Reshaping a minibinder against a Capnocytophaga PIN domain nuclease

The binder covers a mostly helical surface on a PIN domain nuclease from Capnocytophaga. Aromatic and aliphatic side chains form a hydrophobic patch there, bordered by acidic residues, with a loop on one side and a basic stretch of helix on the other. All structures and binding outcomes described here are computed predictions, not laboratory measurements.

Target sequence: MILITDANIIFSALLKPKSLIAQIIKEEHKFQFFAPDYLLDEFKVHQKRIEEMSPYTQSEFKEEWKLIRSRIKIVDSSEISNEIIDKSFEVVKDIDEWDIYFVALHFKTGHKIWTGDKELIKGLKAKGYNICITTEELKDKLYKKKE

Starting binder, 94 residues: DKERSREEREAIVEAIEKRLKKYLKRSDLSEEEKEYLDKMLKLIKEFRETGDKEVLKELYKLAESFEGRTTSSRFQIFAIIIMLYINLLLESLN

Backbone model:
């Protein structure tokens, strides 16, 4: 199962390393994670703040980021077609401009965006796009095959 | 604190400059697009060297002009993102 991660999912994994979010990223190898290269810019901008809020030393945080980063395939957003960028821009520009490239990656790949951003989910649904998946929904998928 | 804020500002400036350099390598740029991107790159480099808030305000006006003139959704989005980043820089410098 391939998922597009938003920046806040990754930041939550760094802040709460024993959480289900962190476990899914680091240990559930049936999931593959994609993100646009803008994720790396977001990380650099917020890196120090997240490190200070985390339970890690500086060296532990660096190693944790390296591990999480190794689980994410970065897509070069400059290589996404103009047609797909146009579609994403029209859908997302009045919801959240920072999410345009995450939504563009959904239109390119067909994969759901893993997010807890209720405003994004609501805004997309209002436009007829049910393209997000929450951590709660992922939990249900992990355990739905019970007797 | 002041060290964290400086590092955050440097990360924003680096993100802007990196993206500008990447877009300037595209083979599909119009003459007008190239002129805007070149001028923006000069301004962000000038800000990196001087720290002058007025350079950021000039870059904001340029991005606003680019957003209004370009027919490319990619460059409309880019101009919007530049304006958002400049607002973050200006807030951090207050």
């Amino acid at each position: 199962m391939i998922l597009i991660t938003d920046a806040n999912i990754i930041f939550s994994a760094l802040l709460k390393p024993k959480s289900l979010i962190a476990q899914i990223i680091k240990e559930e190898h049936k999931f593959q994670f994609f993100a646009p290269d803008y994720l790396l810019d977001e990380f650099k901008v917020h890196q120090k703040r997240i490190e200070e809020m985390s339970p890690y030393t500086q060296s532990e945080f660096k190693e944790e980021w390296k591990l999480i980063r190794s689980r994410i395939k970065i897509v070069d957003s400059s290589e996404i077609s103009n047609e797909i960028i146009d579609k994403s821009f029209e859908v997302v520009k009045d919801i959240d401009e920072w999410d345009i490239y995450f939504v563009a990656l959904h239109f390119k790949t067909g994969h759901k965006i893993w997010t807890g951003d209720k405003e994004l989910i609501k805004g997309l649904k209002a436009k007829g796009y049910n393209i997000c998946i929450t951590t709660e929904e992922l939990k249900d998928k992990l355990y739905k095959k019970k007797e | 604190d002041k060290e964290r804020s400086r590092e955050e500002r440097e990360a924003i400036v680096e993100a802007i400059e990196k993206r500008l350099k990447k877009y300037l390598k595209r083979s599909d740029l119009s003459e007008e697009e190239k002129e805007y991107l070149d001028k923006m790159l000069k301004l962000i480099k000038e800000f990196r060297e001087t720290g002058d808030k007025e350079v950021l305000k000039e870059l904001y006006k340029l991005a606003e002009s680019f957003e209004g003139r370009t027919t490319s959704s990619r460059f409309q989005i880019f101009a919007i993102i530049i304006m958002l980043y400049i607002n973050l820089l200006l807030e951090s410098l207050n």

The binder engages mainly through its first and fourth helices. On the first, Lys18, Arg19 and Lys22 face the target's Asp37, Asp41 and Asp76. On the fourth, Ile77, Ile80, Ile81 and Leu84 cover the target's Tyr38, Phe89, Trp98 and Tyr101. Each step makes one or more replacements in the template, the best design so far, and is judged against it.

The first step, R4M/R19K/R26K/L84Q, sharply lowers predicted affinity. In the template, Arg4 forms a salt bridge with target Glu52, Arg19 pairs with target Asp37 and Asp41, Arg26 hydrogen-bonds to the backbone of target Ser78, and Leu84 rests against target Trp98. The variant cannot be placed reliably, so its contacts are unknown, and no single replacement can be blamed.

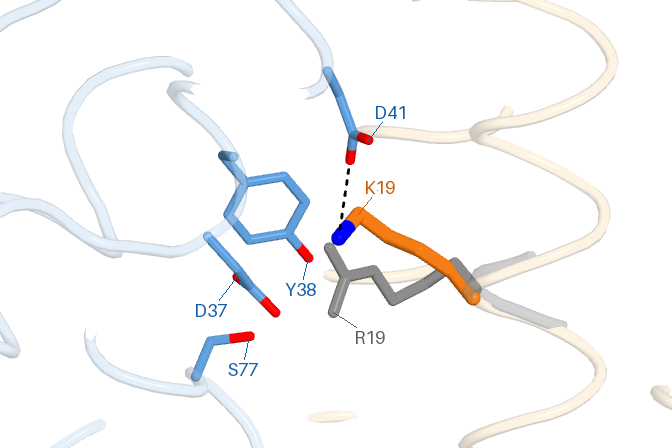
R19K is shown with the old side chain in gray, the new one in orange, and target Asp37, Tyr38, Asp41 and Ser77 in blue. Each close-up shows one of several predicted models, with close polar atoms joined by dashes; only those that persist from model to model count as bonds in the text.

Y23H/D28L also ranks far lower. Binder Tyr23, on the first helix, hydrogen-bonds to target Tyr101, while the binder's loop residue Asp28 only grazes target Asn82. A shorter histidine may fail to reach the tyrosine's partner, but with two replacements and no dependable model of the complex, that remains a guess.

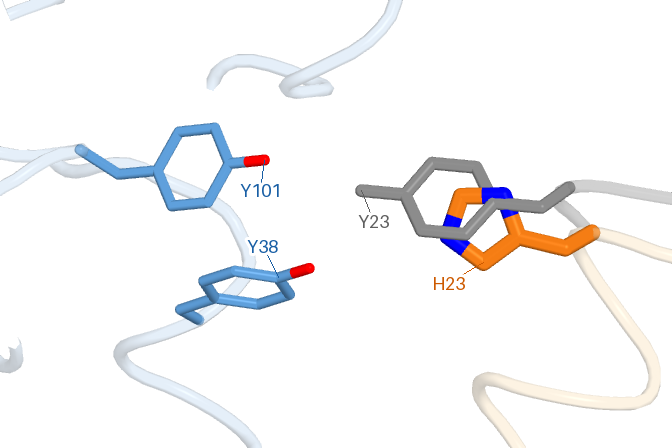
Y23H is shown beside target Tyr38 and Tyr101.

With R19Y alone, predicted binding is reduced. Besides its two salt bridges, binder Arg19 lies against target Tyr38. Where the new tyrosine settles is uncertain, but a neutral ring cannot complement the target's aspartates as a guanidinium group does, which probably explains the loss.

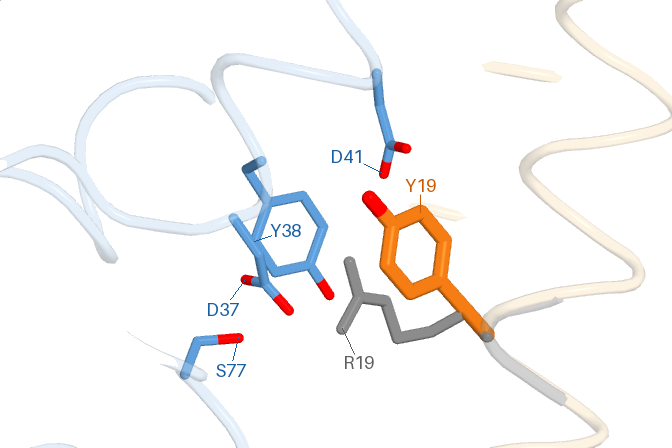
R19Y is laid onto the template's pose near target Asp37, Tyr38 and Asp41.

K18R/R19Y likewise lowers predicted affinity. Binder Arg18 keeps the salt bridge that lysine makes with target Asp41, while Tyr19 touches and hydrogen-bonds to that same aspartate. A neutral hydrogen bond appears to be a poor exchange for two salt bridges, even with an arginine next door.

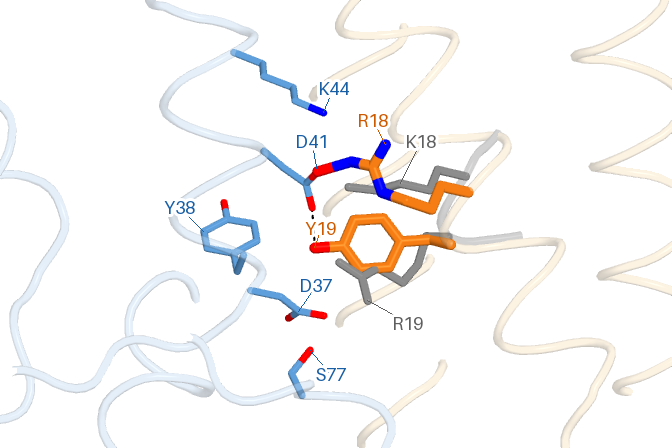
K18R and R19Y are shown with target Asp37, Tyr38, Asp41 and Lys44.

R74Y causes a large decrease in predicted affinity. From the binder's fourth helix, Arg74 hydrogen-bonds to the target's backbone at Ser77 and Ile80, bonds to target Asn82, and leans on target Ile85. The variant has no trustworthy bound arrangement. Arginine donates hydrogen bonds in several directions at once, a pattern that one tyrosine hydroxyl is unlikely to reproduce.

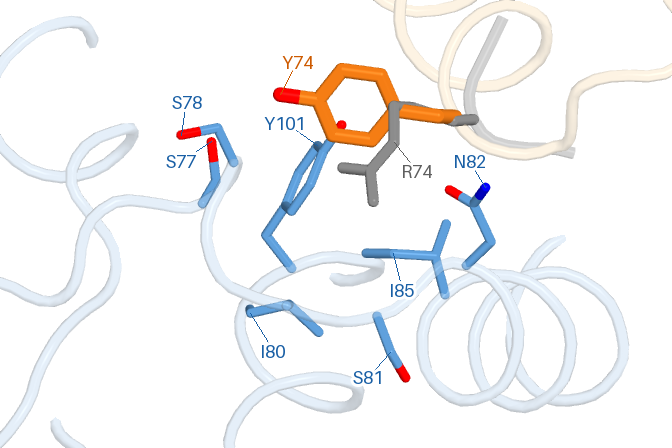
R74Y is shown among target Ser77, Ile80, Asn82 and Ile85.

E33D/E67R improves predicted binding, and both replacements enter the template. Binder position 33, on the second helix, has no lasting contact with the target before or after. On the third helix, Glu67 has none either, while the new Arg67 just reaches target Glu97. Reversing a negative charge near an acidic surface may help, though so faint a contact explains little and neither replacement is tested alone.

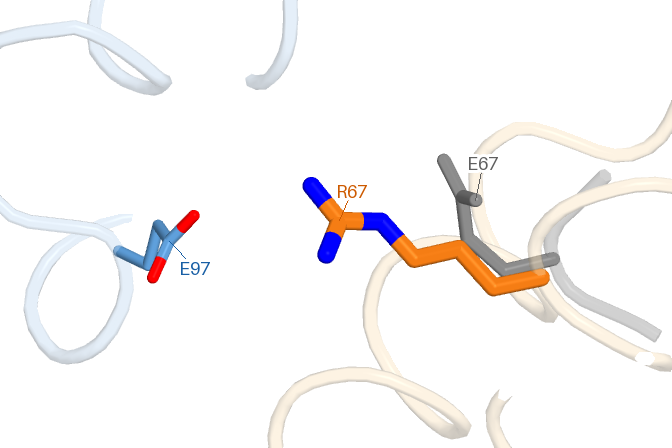
E67R is shown with target Glu97.

L84K leaves predicted binding essentially unchanged and is not kept. The lysine lies against target Trp98 as the leucine does, presumably using its hydrocarbon stem. Binder Tyr85 trades its contact with Trp98 for a hydrogen bond to target Glu42, while binder Ala11 and Arg19 lose touch with target Val45 and Tyr38, respectively. These shifts may roughly cancel.

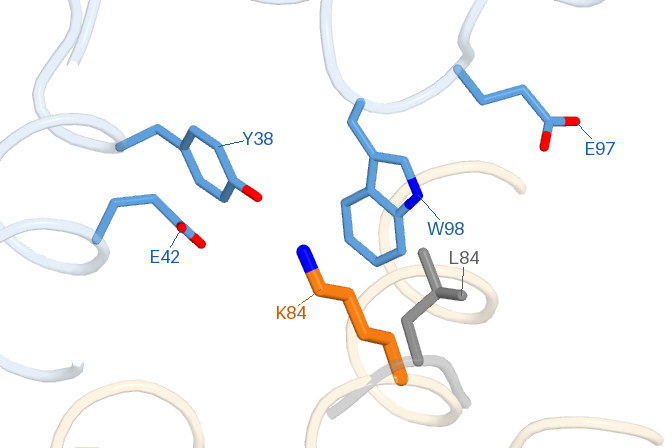
L84K is shown with target Tyr38, Glu42, Glu97 and Trp98.

Predicted affinity is much lower for A11T/M40Q/R74L/I80G. In the template, Ala11 sits against target Lys44 and Val45, Ile80 covers target Phe89 and Glu97, and Met40 makes no stable contact. No reliable complex emerges for the variant. Leucine cannot supply the hydrogen bonds of binder Arg74, and glycine removes packing surface and tends to weaken helices, but their shares of the loss cannot be separated.

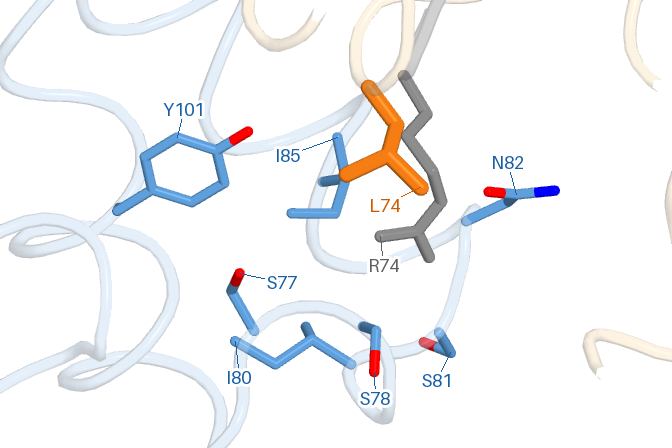
R74L is shown near target Ser77, Ile80, Asn82 and Ile85.

I77Y ranks about the same as the template, which stays in place. Binder Ile77 contacts target Phe89, Ile100 and Tyr101. Tyrosine keeps the latter two and exchanges Phe89 for target Tyr38 and Trp98. Some contacts elsewhere disappear, including the salt bridge from binder Lys18 to target Asp41. The patch seems to accept a larger ring without net benefit.

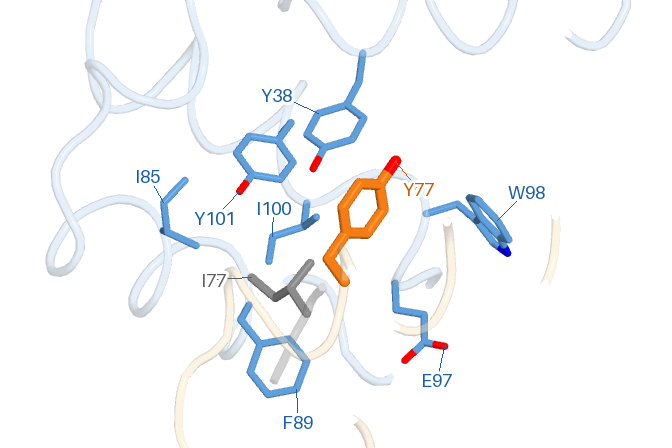
I77Y is shown among target Tyr38, Phe89, Trp98, Ile100 and Tyr101.

R4I/R74Q reduces predicted binding. Binder Ile4 gives up the salt bridge to target Glu52 and only brushes target Arg49. Binder Gln74 keeps the backbone hydrogen bond to target Ser77 and touches Ser78, but loses the bonds to target Ile80 and Asn82. Nearby, binder Ser73 and Gln76 come away from target Phe89. The loss of either arginine could contribute.

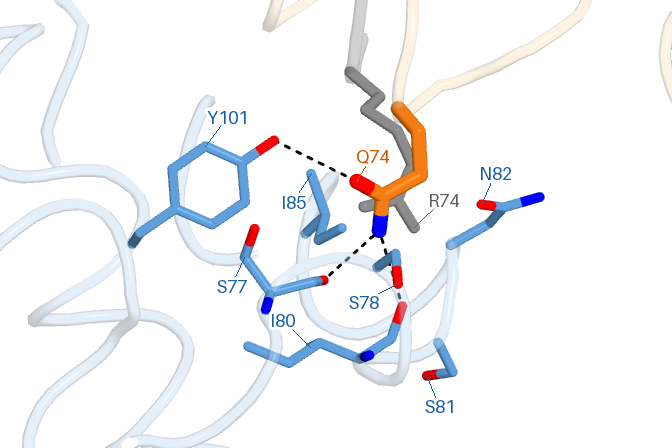
R74Q is shown with target Ser77, Ser78, Ile80 and Asn82.

After I12D, predicted affinity decreases steeply. Ile12, on the binder's first helix, makes a hydrophobic contact with target Val45. The variant's placement is unresolved, but burying a carboxylate against valine would strip away its water without offering a polar partner, a likely reason for the drop.

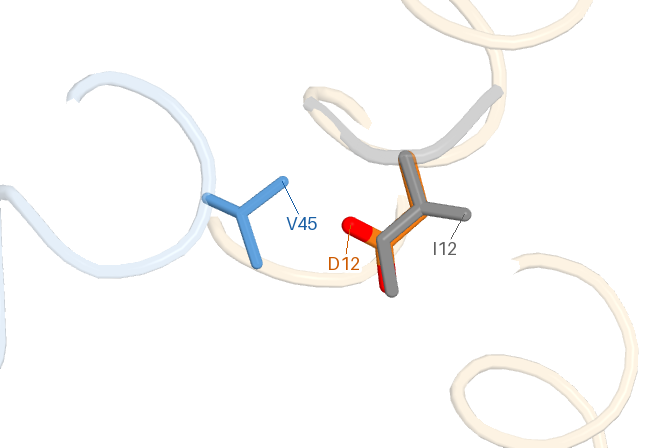
I12D is overlaid on the template's pose beside target Val45.

D28S/R74S ranks far lower. In the current template, Asp28 and Arg74 both hydrogen-bond to target Asn82. The variant gives no dependable binding geometry, and serine is probably too short to span the target's loop as arginine does. This fits the other losses at binder position 74, although D28S may add its own cost.

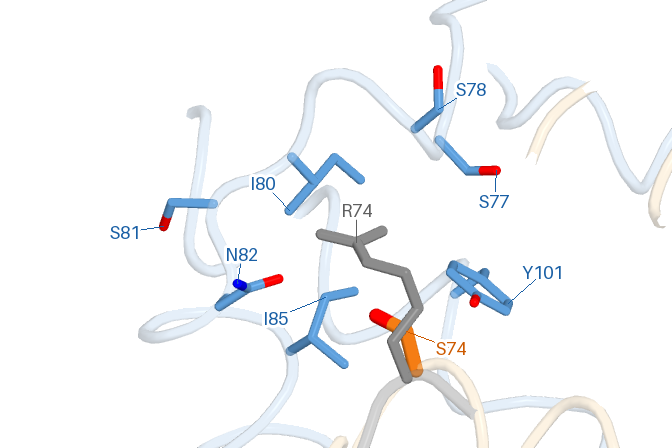
R74S is laid onto the template's pose near target Ser77, Ile80 and Asn82.

K22N lowers predicted affinity. Binder Lys22 forms salt bridges with both Asp37 and Asp76 of the target, whereas asparagine holds no persistent contact. Linking these carboxylates appears to take the length and positive charge that asparagine lacks.

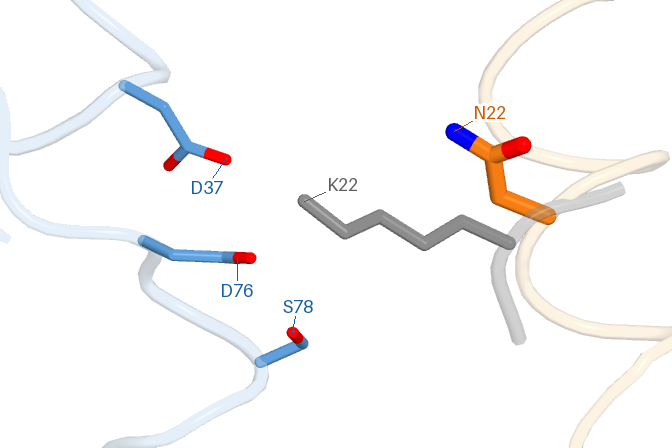
K22N is shown with target Asp37, Asp76 and Ser78.

With A15V, predicted affinity is much higher, and the variant becomes the template. Like alanine, the valine on the first helix rests on target Asp41. Binder Glu14 now lies against target Lys44 and regains a salt bridge to it, and binder Ile81 reaches target Tyr101. A few contacts go, including the salt bridge from binder Glu8 to target Arg49. Valine's extra methyl groups plausibly fill spare room between the helices, though the contacts only partly explain so large a gain.

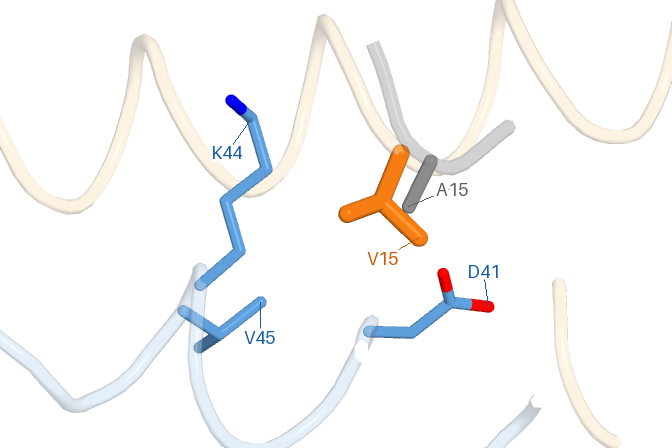
A15V is shown beside target Asp41, Lys44 and Val45.

On this template, L84K greatly reduces predicted binding. The lysine stays on target Trp98 and adds a salt bridge to target Glu42, but binder Arg4, Arg19 and Ile80 lose their packing against target Arg49, Tyr38 and Phe89, respectively. Those losses may outweigh the new ion pair. A replacement that is neutral in one template can be costly in another.

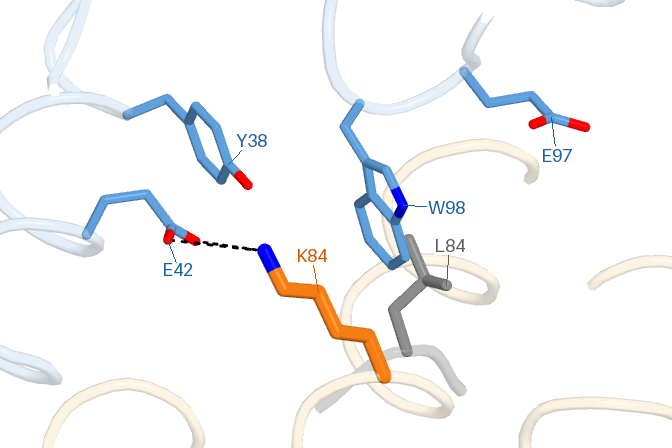
L84K is shown near target Tyr38, Glu42, Glu97 and Trp98.

R19F ranks much lower. Phenylalanine touches target Tyr38 and Asp41 but forms neither of the arginine's salt bridges, and the return of the pair between binder Glu8 and target Arg49 does not compensate. Together with the tyrosine variants, this suggests that the acidic site prefers a positive charge to a ring.

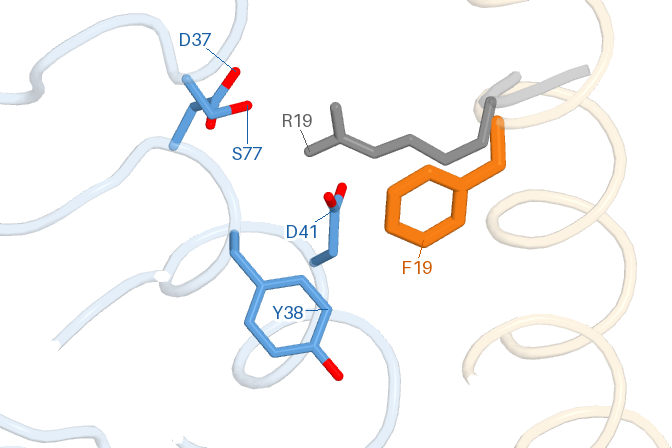
R19F is shown with target Asp37, Tyr38 and Asp41.

Predicted affinity decreases with Q76F. Both side chains at this fourth-helix position contact target Phe89. Binder Ser73 shifts its packing from target Asp86 to Asn82, while binder Val15 and Ile77 gain contacts with target Lys44 and Ile85. The rigid ring may fit awkwardly, but the contacts give no clear cause.

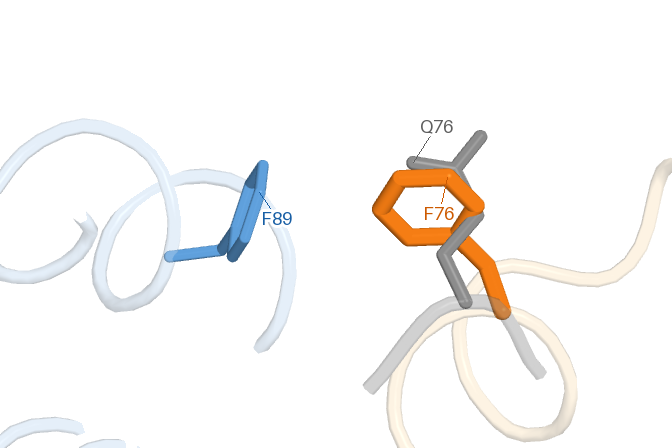
Q76F is shown beside target Phe89.

K18R/S73T/Q76M/L84K increases predicted affinity, and all four replacements are kept. Binder Arg18 preserves the salt bridge to target Asp41. Binder Thr73 retains serine's hydrogen bond to target Asp86 and adds packing against target Ile85 and Phe89, while binder Met76 stays on Phe89. Binder Lys84 lies on target Trp98, pairs with Glu42 and hydrogen-bonds to Tyr38. Elsewhere, binder Arg67 gains a salt bridge to target Glu97, Val15 spreads onto target Lys44 and Val45, and Arg19 loses its bridge to target Asp37. Fuller packing around Phe89 may help accommodate the lysine that is costly alone, but no single replacement can claim the gain.

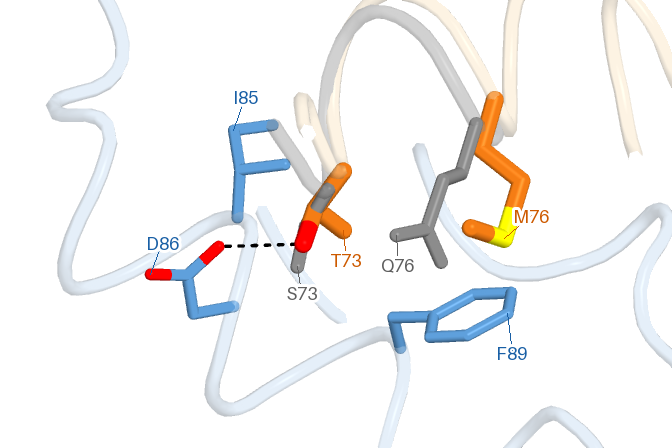
S73T and Q76M are shown with target Ile85, Asp86 and Phe89.

This design, carrying A15V/K18R/E33D/E67R/S73T/Q76M/L84K, is the best overall. Its predicted affinity is far higher than that of the starting binder, and its interface is modelled with confidence.

Final sequence: DKERSREEREAIVEVIERRLKKYLKRSDLSEEDKEYLDKMLKLIKEFRETGDKEVLKELYKLAESFRGRTTSTRFMIFAIIIMKYINLLLESLN

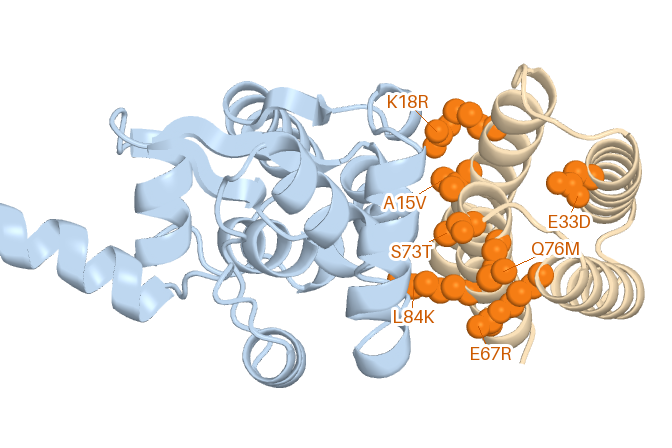
The whole final complex shows the target in pale blue, the binder in pale orange, and the side chains that differ from the start as orange spheres.

Against this target, the predictions favor a binder with long, positive side chains at positions 18, 19 and 22, facing the target's Asp37, Asp41 and Asp76, and arginine at 74 to hydrogen-bond with the target's loop backbone. They favor nonpolar packing from binder Ile12 and Val15 near target Val45, and from binder positions 77, 80 and 81 around the aromatic patch, with tyrosine tolerated at 77. Binder Arg67, Thr73, Met76 and Lys84 are favored only within the combinations tested, and Lys84 depends strongly on its context. The predictions argue against aromatic rings at binder position 19, phenylalanine at 76, an acid at 12, a short neutral residue at 22, and giving up Arg74.